# Side chains at the interface of a nanobody and an FHA domain-containing protein

The target is a bacterial FHA domain-containing protein, with this sequence: MKLTKCASGHFYDADKYPECPYCNTGLQTDSSIVRSGAAEENPEETPVEPAVPAAAPAGPVAGWLVVLDGEAKGRDLRLGVGRTFLGLNKDGTPVTLSADAPLSLRQAVLVYDGEAKTYTLLPGSSQELCYLGDTALLEPQELAGEETLRLGTATLKFVPFCGPDFSW

Its site spans strands, loops and a helical stretch, mixing hydrophobic side chains with arginines. The binder is a nanobody, which starts as: EVQLVESGGGLVQPGGSLTLSCAASGSISNIYSMAWYRQAPGKKRELVAEIFPGDFPFYMDSVKGRFTISRDNAKNSVYLQMNSLRAEDTAVYYCAADITDLDGEQGKHWGQGTLVTVSS

Co-folded model of the target and the binder:
């Protein structure tokens, strides 16, 4: 086995593949996600923290997580059909993460299953825990609506759009 | 080092079944999730199914009801039972896992792939 890194940052076995088998997938290594250098080019401006890799869910809305406190009070995170990855920006405000974001940032995963019409909140891969109410999220939990989640110091209210009476 | 090895690919008739297997080995502290991706020639790799902590499965729409993902945490293994196979399921299937290694470094690891051909 010969571990090789292609120009796009994918790792592959060069003994088994003559060229990178992953370059048509759109996948990237975690190291390509965050850049911090641009903030340092303008010394007369306030320093800008590097952004975490964020992505809005594609497709139709399935619901929202609405921030209840702090500087981001009243803002929402859109939930889509399928998986939504949840974490925090560096300033502690909630964000939906891209699927390619570093695993250390993913505090929870919210899954809307359009056939079952269920919302399930899953623990993430981060050492930082998500809380459902006052309880640490350690196992999958089905959400019914109106639950309160906590990510870091931010409190969010879960608001489903889809259910037994409506789906896309 | 972490290594994922797939097996179970082959040639099968439309309507047939196959079971894919993948075992992860090496310097592993924890496996958060395991998944199957597939890539048909000239197409982007797409997620087929993923199994999360608590054995919670997620499937792409086109395979839901036909494919079943499962894992054996004691063996660091993931399986994909593929039933009612169709020509459009023809692809190289890749095992993937979101792993924390013994140095505490987190990352997605990939196998080398196993070919599934659905053809009469």
């Amino acid at each position: 086995m010969k571990l090789t890194k292609c120009a796009s940052g994918h790792f592959y076995d060069a003994d088994k593949y003559p060229e990178c088998p992953y370059c048509n997938t759109g996948l990237q290594t975690d190291s390509s996600i965050v850049r911090s250098g641009a903030a340092e080019e303008n010394p007369e401006e306030t320093p800008v923290e590097p952004a975490v890799p964020a992505a809005a869910p594609a497709g139709p809305v399935a619901g929202w997580l609405v921030v209840l406190d702090g500087e981001a009070k009243g803002r929402d995170l859109r939930l889509g059909v399928g998986r939504t990855f949840l974490g925090l920006n560096k300033d502690g405000t909630p964000v939906t993460l891209s699927a390619d974001a570093p695993l250390s940032l993913r505090q929870a995963v919210l899954v809307y299953d359009g056939e079952a019409k269920t919302y399930t909140l899953l623990p993430g891969s981060s050492q930082e825990l998500c809380y459902l109410g006052d309880t640490a999220l350690l196992e999958p939990q089905e959400l019914a609506g109106e639950e309160t989640l906590r990510l870091g110091t931010a409190t969010l209210k879960f608001v489903p759009f889809c259910g037994p009476d409506f789906s896309w | 080092e972490v290594q994922l090895v797939e097996s179970g690919g082959g040639l099968v008739q439309p309507g047939g079944s196959l079971t894919l297997s993948c075992a992860a080995s090496g310097s592993i502290s924890n496996i958060y999730s395991m998944a199957w991706y597939r890539q048909a020639p000239g197409k982007k790799r797409e997620l087929v199914a993923e199994i999360f902590p608590g054995d919670f499965p997620f499937y792409m729409d086109s395979v839901k009801g036909r494919f079943t993902i499962s894992r054996d945490n004691a063996k660091n293994s993931v399986y994909l039972q593929m039933n009612s196979l169709r020509a459009e399921d023809t692809a190289v299937y890749y095992c993937a896992a979101d792993i924390t290694d013994l140095d505490g470094e987190q990352g997605k690891h990939w196998g080398q792939g196993t070919l599934v051909t659905v053809s009469s």

All structures and binding effects here come from computation rather than measurement. Residues are numbered sequentially along each chain, not by an antibody scheme.

At the start, the binder's F52, F56 and F58 in CDR2 cover target G82, R83, V111, T120 and L122. Binder E50 and D98 pair with target R83 and R106 respectively, while binder Y32 and Q106 hydrogen-bond to the target's backbone. Each mutant is compared with the parent sequence, meaning the best design up to that point.

## CDR3 around target L103

True or false: would the G107S mutant outperform the parent sequence in binding?

True, it is predicted to bind far better, and the substitution is carried forward. Like the glycine before it, this CDR3 serine only grazes target L103, so direct contacts do not explain the gain. The pose shifts, perhaps because serine restricts the loop's flexibility.

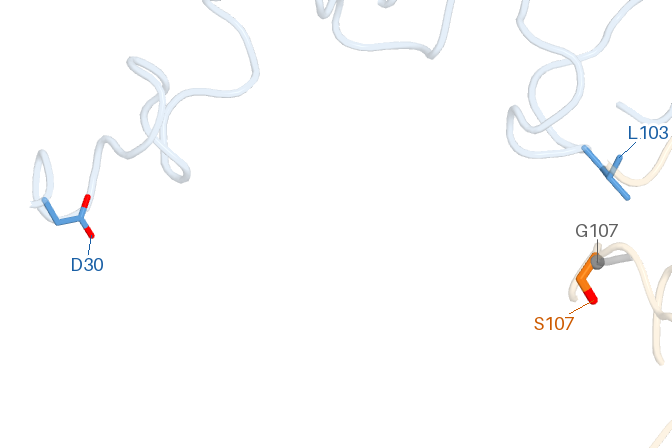
G107S beside target D30 and L103, with the old side chain gray, the new one orange and target residues blue. Each close-up shows one of several predicted models, with close polar atoms joined by dashes; the text counts only contacts that most of the models share.

Is the D98K mutant likely to gain or lose affinity?

It is predicted to lose a great deal, so D98 stays. This CDR3 aspartate rests against target L103 and forms a salt bridge with target R106. Lysine keeps the L103 contact but puts a positive charge near target R83 and R106, which probably repel it. The binder moves, and its framework L47 leaves R83.

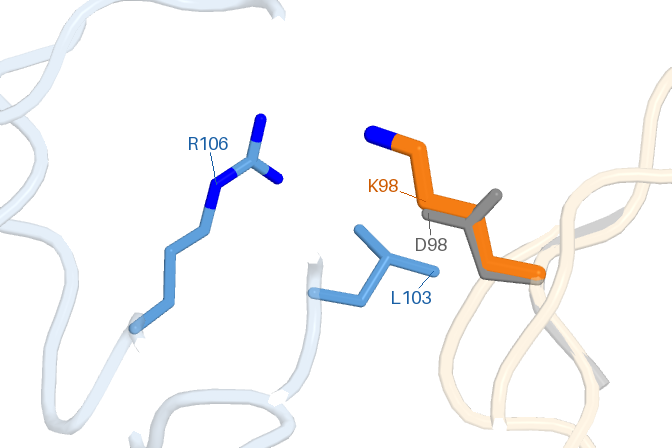
D98K with target L103 and R106, the old binder laid onto the new pose.

Which binds more tightly, the K108E mutant or the parent sequence?

The parent sequence does, by a wide predicted margin, and is retained. The CDR3 lysine only brushes target L103; in a shifted pose, glutamate brushes target V34 and S36 too. Such faint contacts cannot explain the loss, though the charge reversal may disturb the loop.

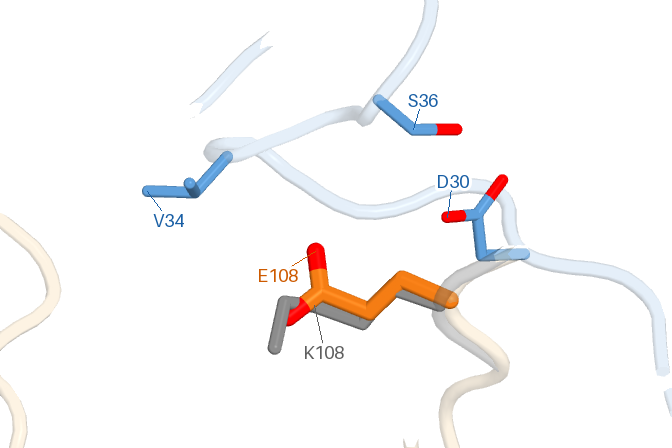
K108E with target D30, V34 and S36, the old binder superimposed on the new pose.

What is the expected effect of Q106S on binding?

It is expected to diminish binding and is not kept. The CDR3 glutamine lies against target L103 and hydrogen-bonds to the backbone of target S125. In the altered pose, serine holds only the L103 contact, presumably being too short to span both.

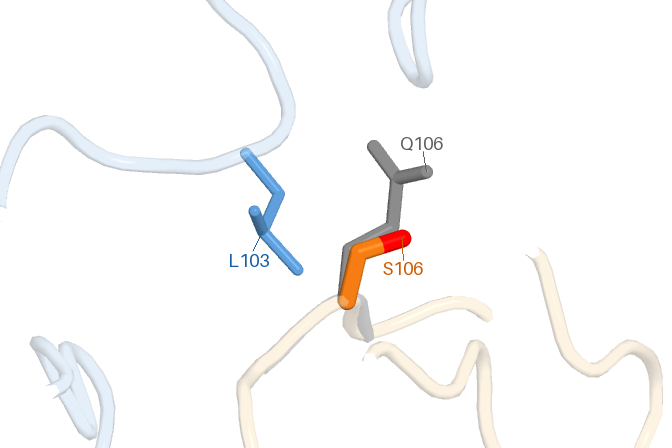
Q106S beside target L103, the old binder laid onto the new pose.

## CDR2 and CDR1 across the target's strands and loops

True or false: would G54F improve on the parent sequence?

True, modelled binding improves, and F54 joins S107 in the parent sequence. The CDR2 glycine scarcely reaches target P140. Phenylalanine settles against target Y22, E139 and P140, and its backbone hydrogen-bonds to that of target T25. As the pose adjusts, binder P53 meets target G26 and L27, and binder N73 bonds to the backbone of target N24, although binder F56 leaves P140. The ring probably helps by covering surface that glycine leaves open.

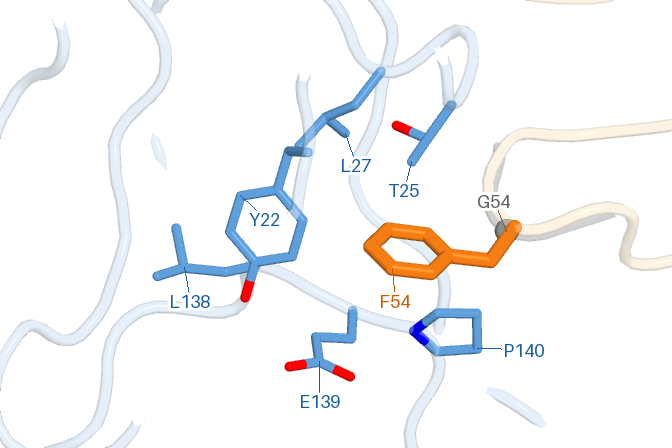
G54F among target Y22, T25, L27, L138, E139 and P140, the old binder overlaid on the new pose.

Should affinity rise or fall with Y32N?

It is predicted to fall sharply, so Y32 remains. This CDR1 tyrosine hydrogen-bonds to the backbone of target P123 and lies along G124 and S125. Asparagine merely skims target H10, L103 and S125. The binder shifts, gaining a hydrogen bond from its N30 to target H10, but its P53 leaves target G26, and its F54 and Q106 lose their bonds to target T25 and S125. The tyrosine seems to anchor the wider pose.

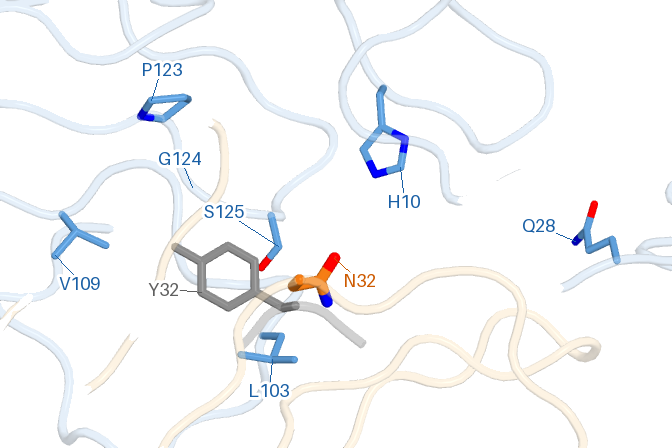
Y32N with target H10, Q28, L103, V109, P123, G124 and S125.

Between the F56I mutant and the parent sequence, which is the tighter binder?

The parent sequence is predicted to be tighter and stands. F56 in CDR2 covers target V111, T120 and L122, whereas isoleucine touches target L122 and P140. Binder F52 picks up V111, but the smaller, branched side chain apparently fits this strand surface less well than a flat ring.

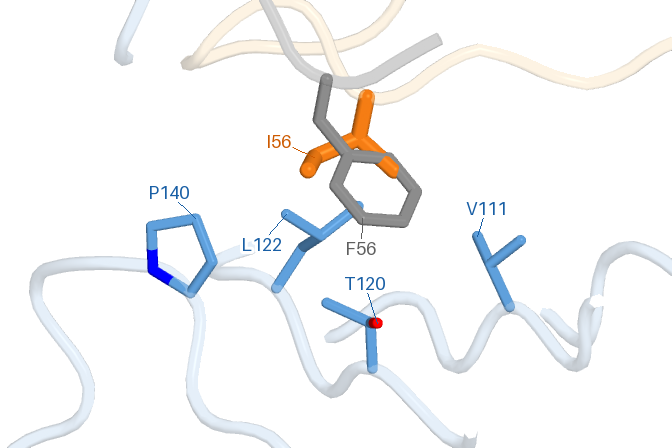
F56I against target V111, T120, L122 and P140.

What is N30Y expected to do to binding?

It is expected to have essentially no effect and is not adopted. This CDR1 position trades target Q28 for H10 and Y22. In the new pose, binder P53 moves from target G26 and L27 to Y22, binder F56 reaches target P140, and binder F54 loses its bond to target T25. Gains and losses may cancel.

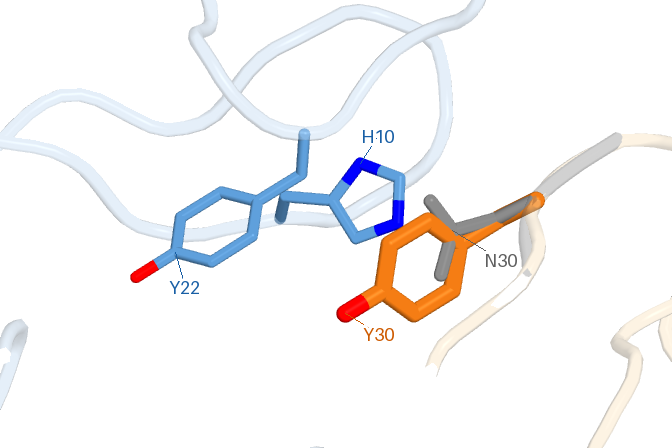
N30Y with target H10 and Y22, the old binder laid onto the new pose.

True or false: would the F56N mutant bind better than the parent sequence?

False, it is predicted to bind far worse, and F56 stays. Phenylalanine sits on target V111, T120 and L122, but the mutant cannot be placed reliably, so its contacts are unknown. A small polar amide is probably a poor match for this largely hydrophobic patch.

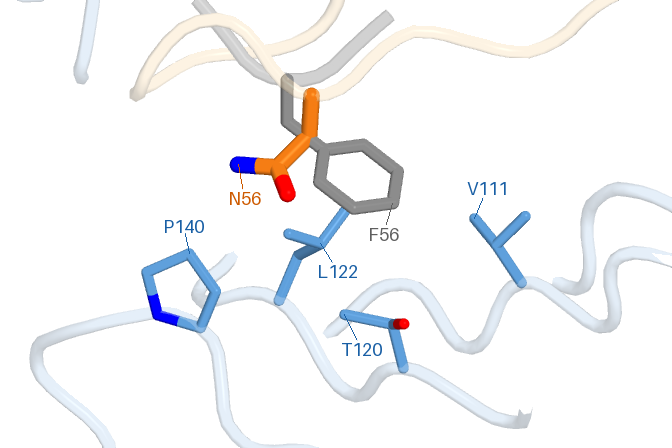
F56N with target V111, T120, L122 and P140.

## The middle of CDR3 near target R35

Is G104Q likely to raise or lower affinity?

It lowers predicted affinity and is dropped. Glycine lightly touches target S31 and R35, while glutamine finds no stable partner. The pose changes, separating binder P53 from target G26 and breaking the bonds from binder F54 and N73 to target T25 and N24. Glycine may permit a loop shape that glutamine disfavors.

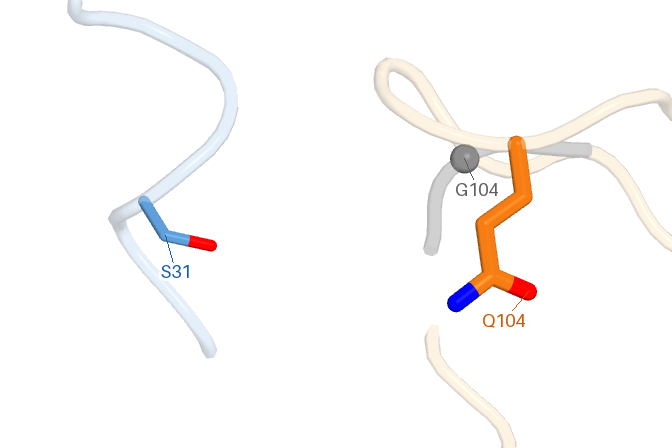
G104Q near target S31.

Which holds the target more tightly, L102I or the parent sequence?

Neither; their computed binding looks equivalent, so L102 remains. The leucine's backbone hydrogen-bonds to target R35, and isoleucine makes no lasting contact. That bond therefore seems to contribute little.

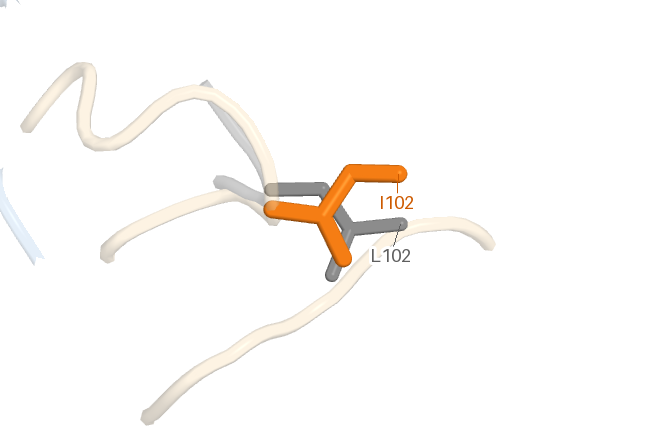
L102I, with no target residue close enough to be drawn.

## The target's arginines and the neighboring hydrophobic patch

How is F58Q expected to affect binding?

It is expected to weaken binding, and F58 is kept. This CDR2 ring contacts target G82, R83 and V111; glutamine retains G82 and V111 only. Binder Y37 gains a hydrogen bond to R83 and binder Y32 meets target L27, but binder P53 leaves target G26 and binder F54 loses its bond to target T25. An aromatic face may suit the arginine better than the new polar contact does.

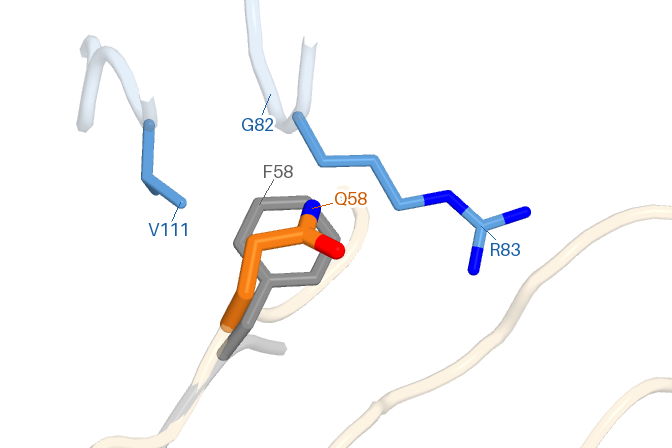
F58Q beside target G82, R83 and V111.

True or false: would D98P outperform the parent sequence?

False, it is predicted to underperform and is set aside. Proline still touches target L103, but the salt bridge to target R106 disappears, as does the bond from binder Q106 to target S125. New contacts from binder Y32 to target L103 and binder F52 to target F85 do not compensate. Together with D98K, this suggests that removing the negative charge is costly and reversing it costlier.

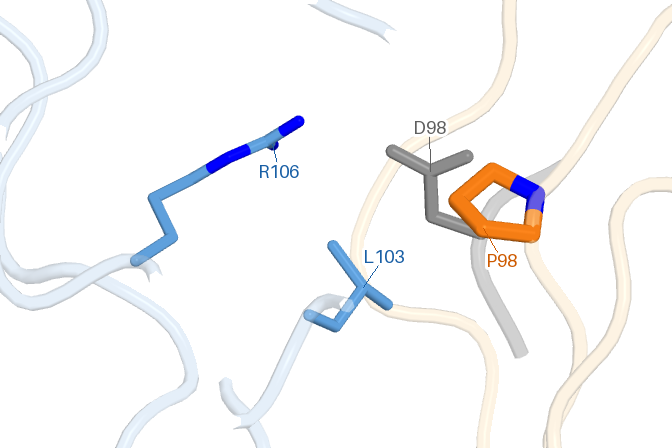
D98P with target L103 and R106.

Is the F56P mutant likely to gain or lose affinity?

A large loss is predicted, so F56 again stays. No dependable pose emerges to show what replaces the ring's contacts with target V111, T120 and L122. Proline probably covers too little of the patch and may also distort CDR2.

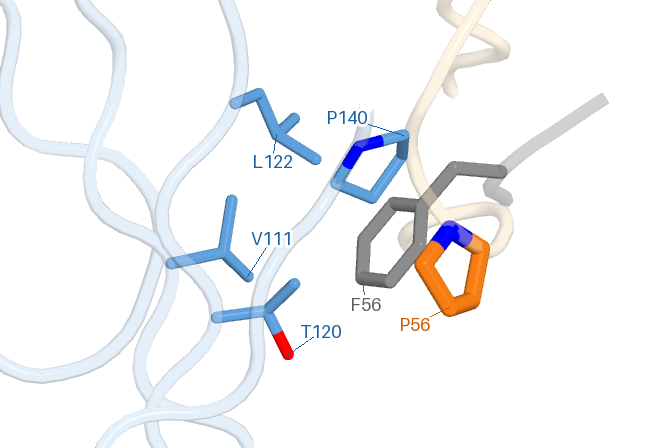
F56P with target V111, T120, L122 and P140, the mutant laid onto the earlier design's pose.

Does the E50Q mutant or the parent sequence bind more tightly?

They are predicted to be about equal, and E50 is retained. The CDR2 salt bridge to target R83 becomes a hydrogen bond. With the shift in pose, binder F56 gains target P140, binder P53 loses target G26 and L27, and binder F54 loses target Y22. A neutral polar partner for R83 appears sufficient here.

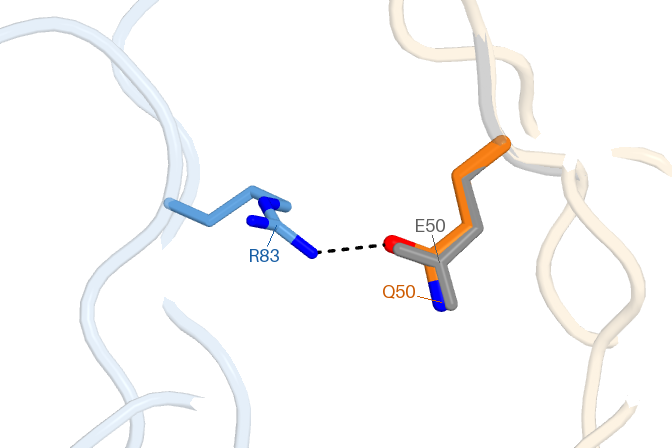
E50Q beside target R83, the old binder superimposed on the new pose.

## The whole interface

The best design overall carries G54F and G107S and is predicted to bind far better than the start, with a confidently modelled interface. Its sequence is: EVQLVESGGGLVQPGGSLTLSCAASGSISNIYSMAWYRQAPGKKRELVAEIFPFDFPFYMDSVKGRFTISRDNAKNSVYLQMNSLRAEDTAVYYCAADITDLDGEQSKHWGQGTLVTVSS

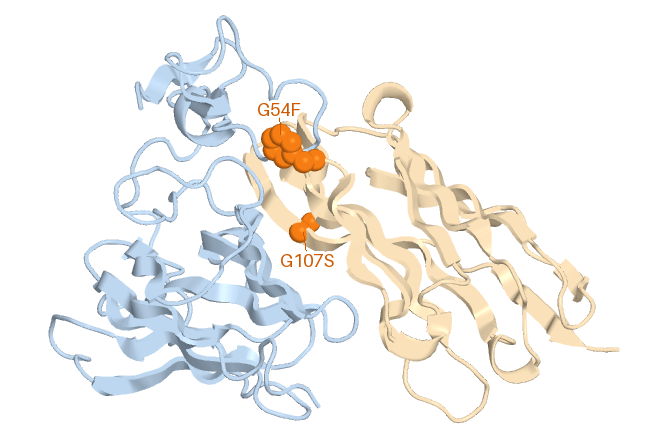
The whole final complex, with the target pale blue, the binder pale orange and the side chains that differ from the start as orange spheres.

What does this target want from a binder?

The predictions favor aromatic side chains at several binder positions: F56 on target V111, T120 and L122, F58 against target R83, F54 against target Y22 and P140, and Y32 along target P123 to S125. In CDR3 they favor an acid at 98 for target R106 and glutamine's reach at 106 for the backbone of target S125. Binder G104, S107 and K108 are also preferred, possibly for their influence on loop shape.

The predictions tolerate N30Y, E50Q and L102I without rewarding them. They argue against replacing the binder's rings at 32, 56 or 58 with the non-aromatic residues tried, removing the charge at 98, reversing it at 98 or 108, shortening 106, or adding bulk at 104.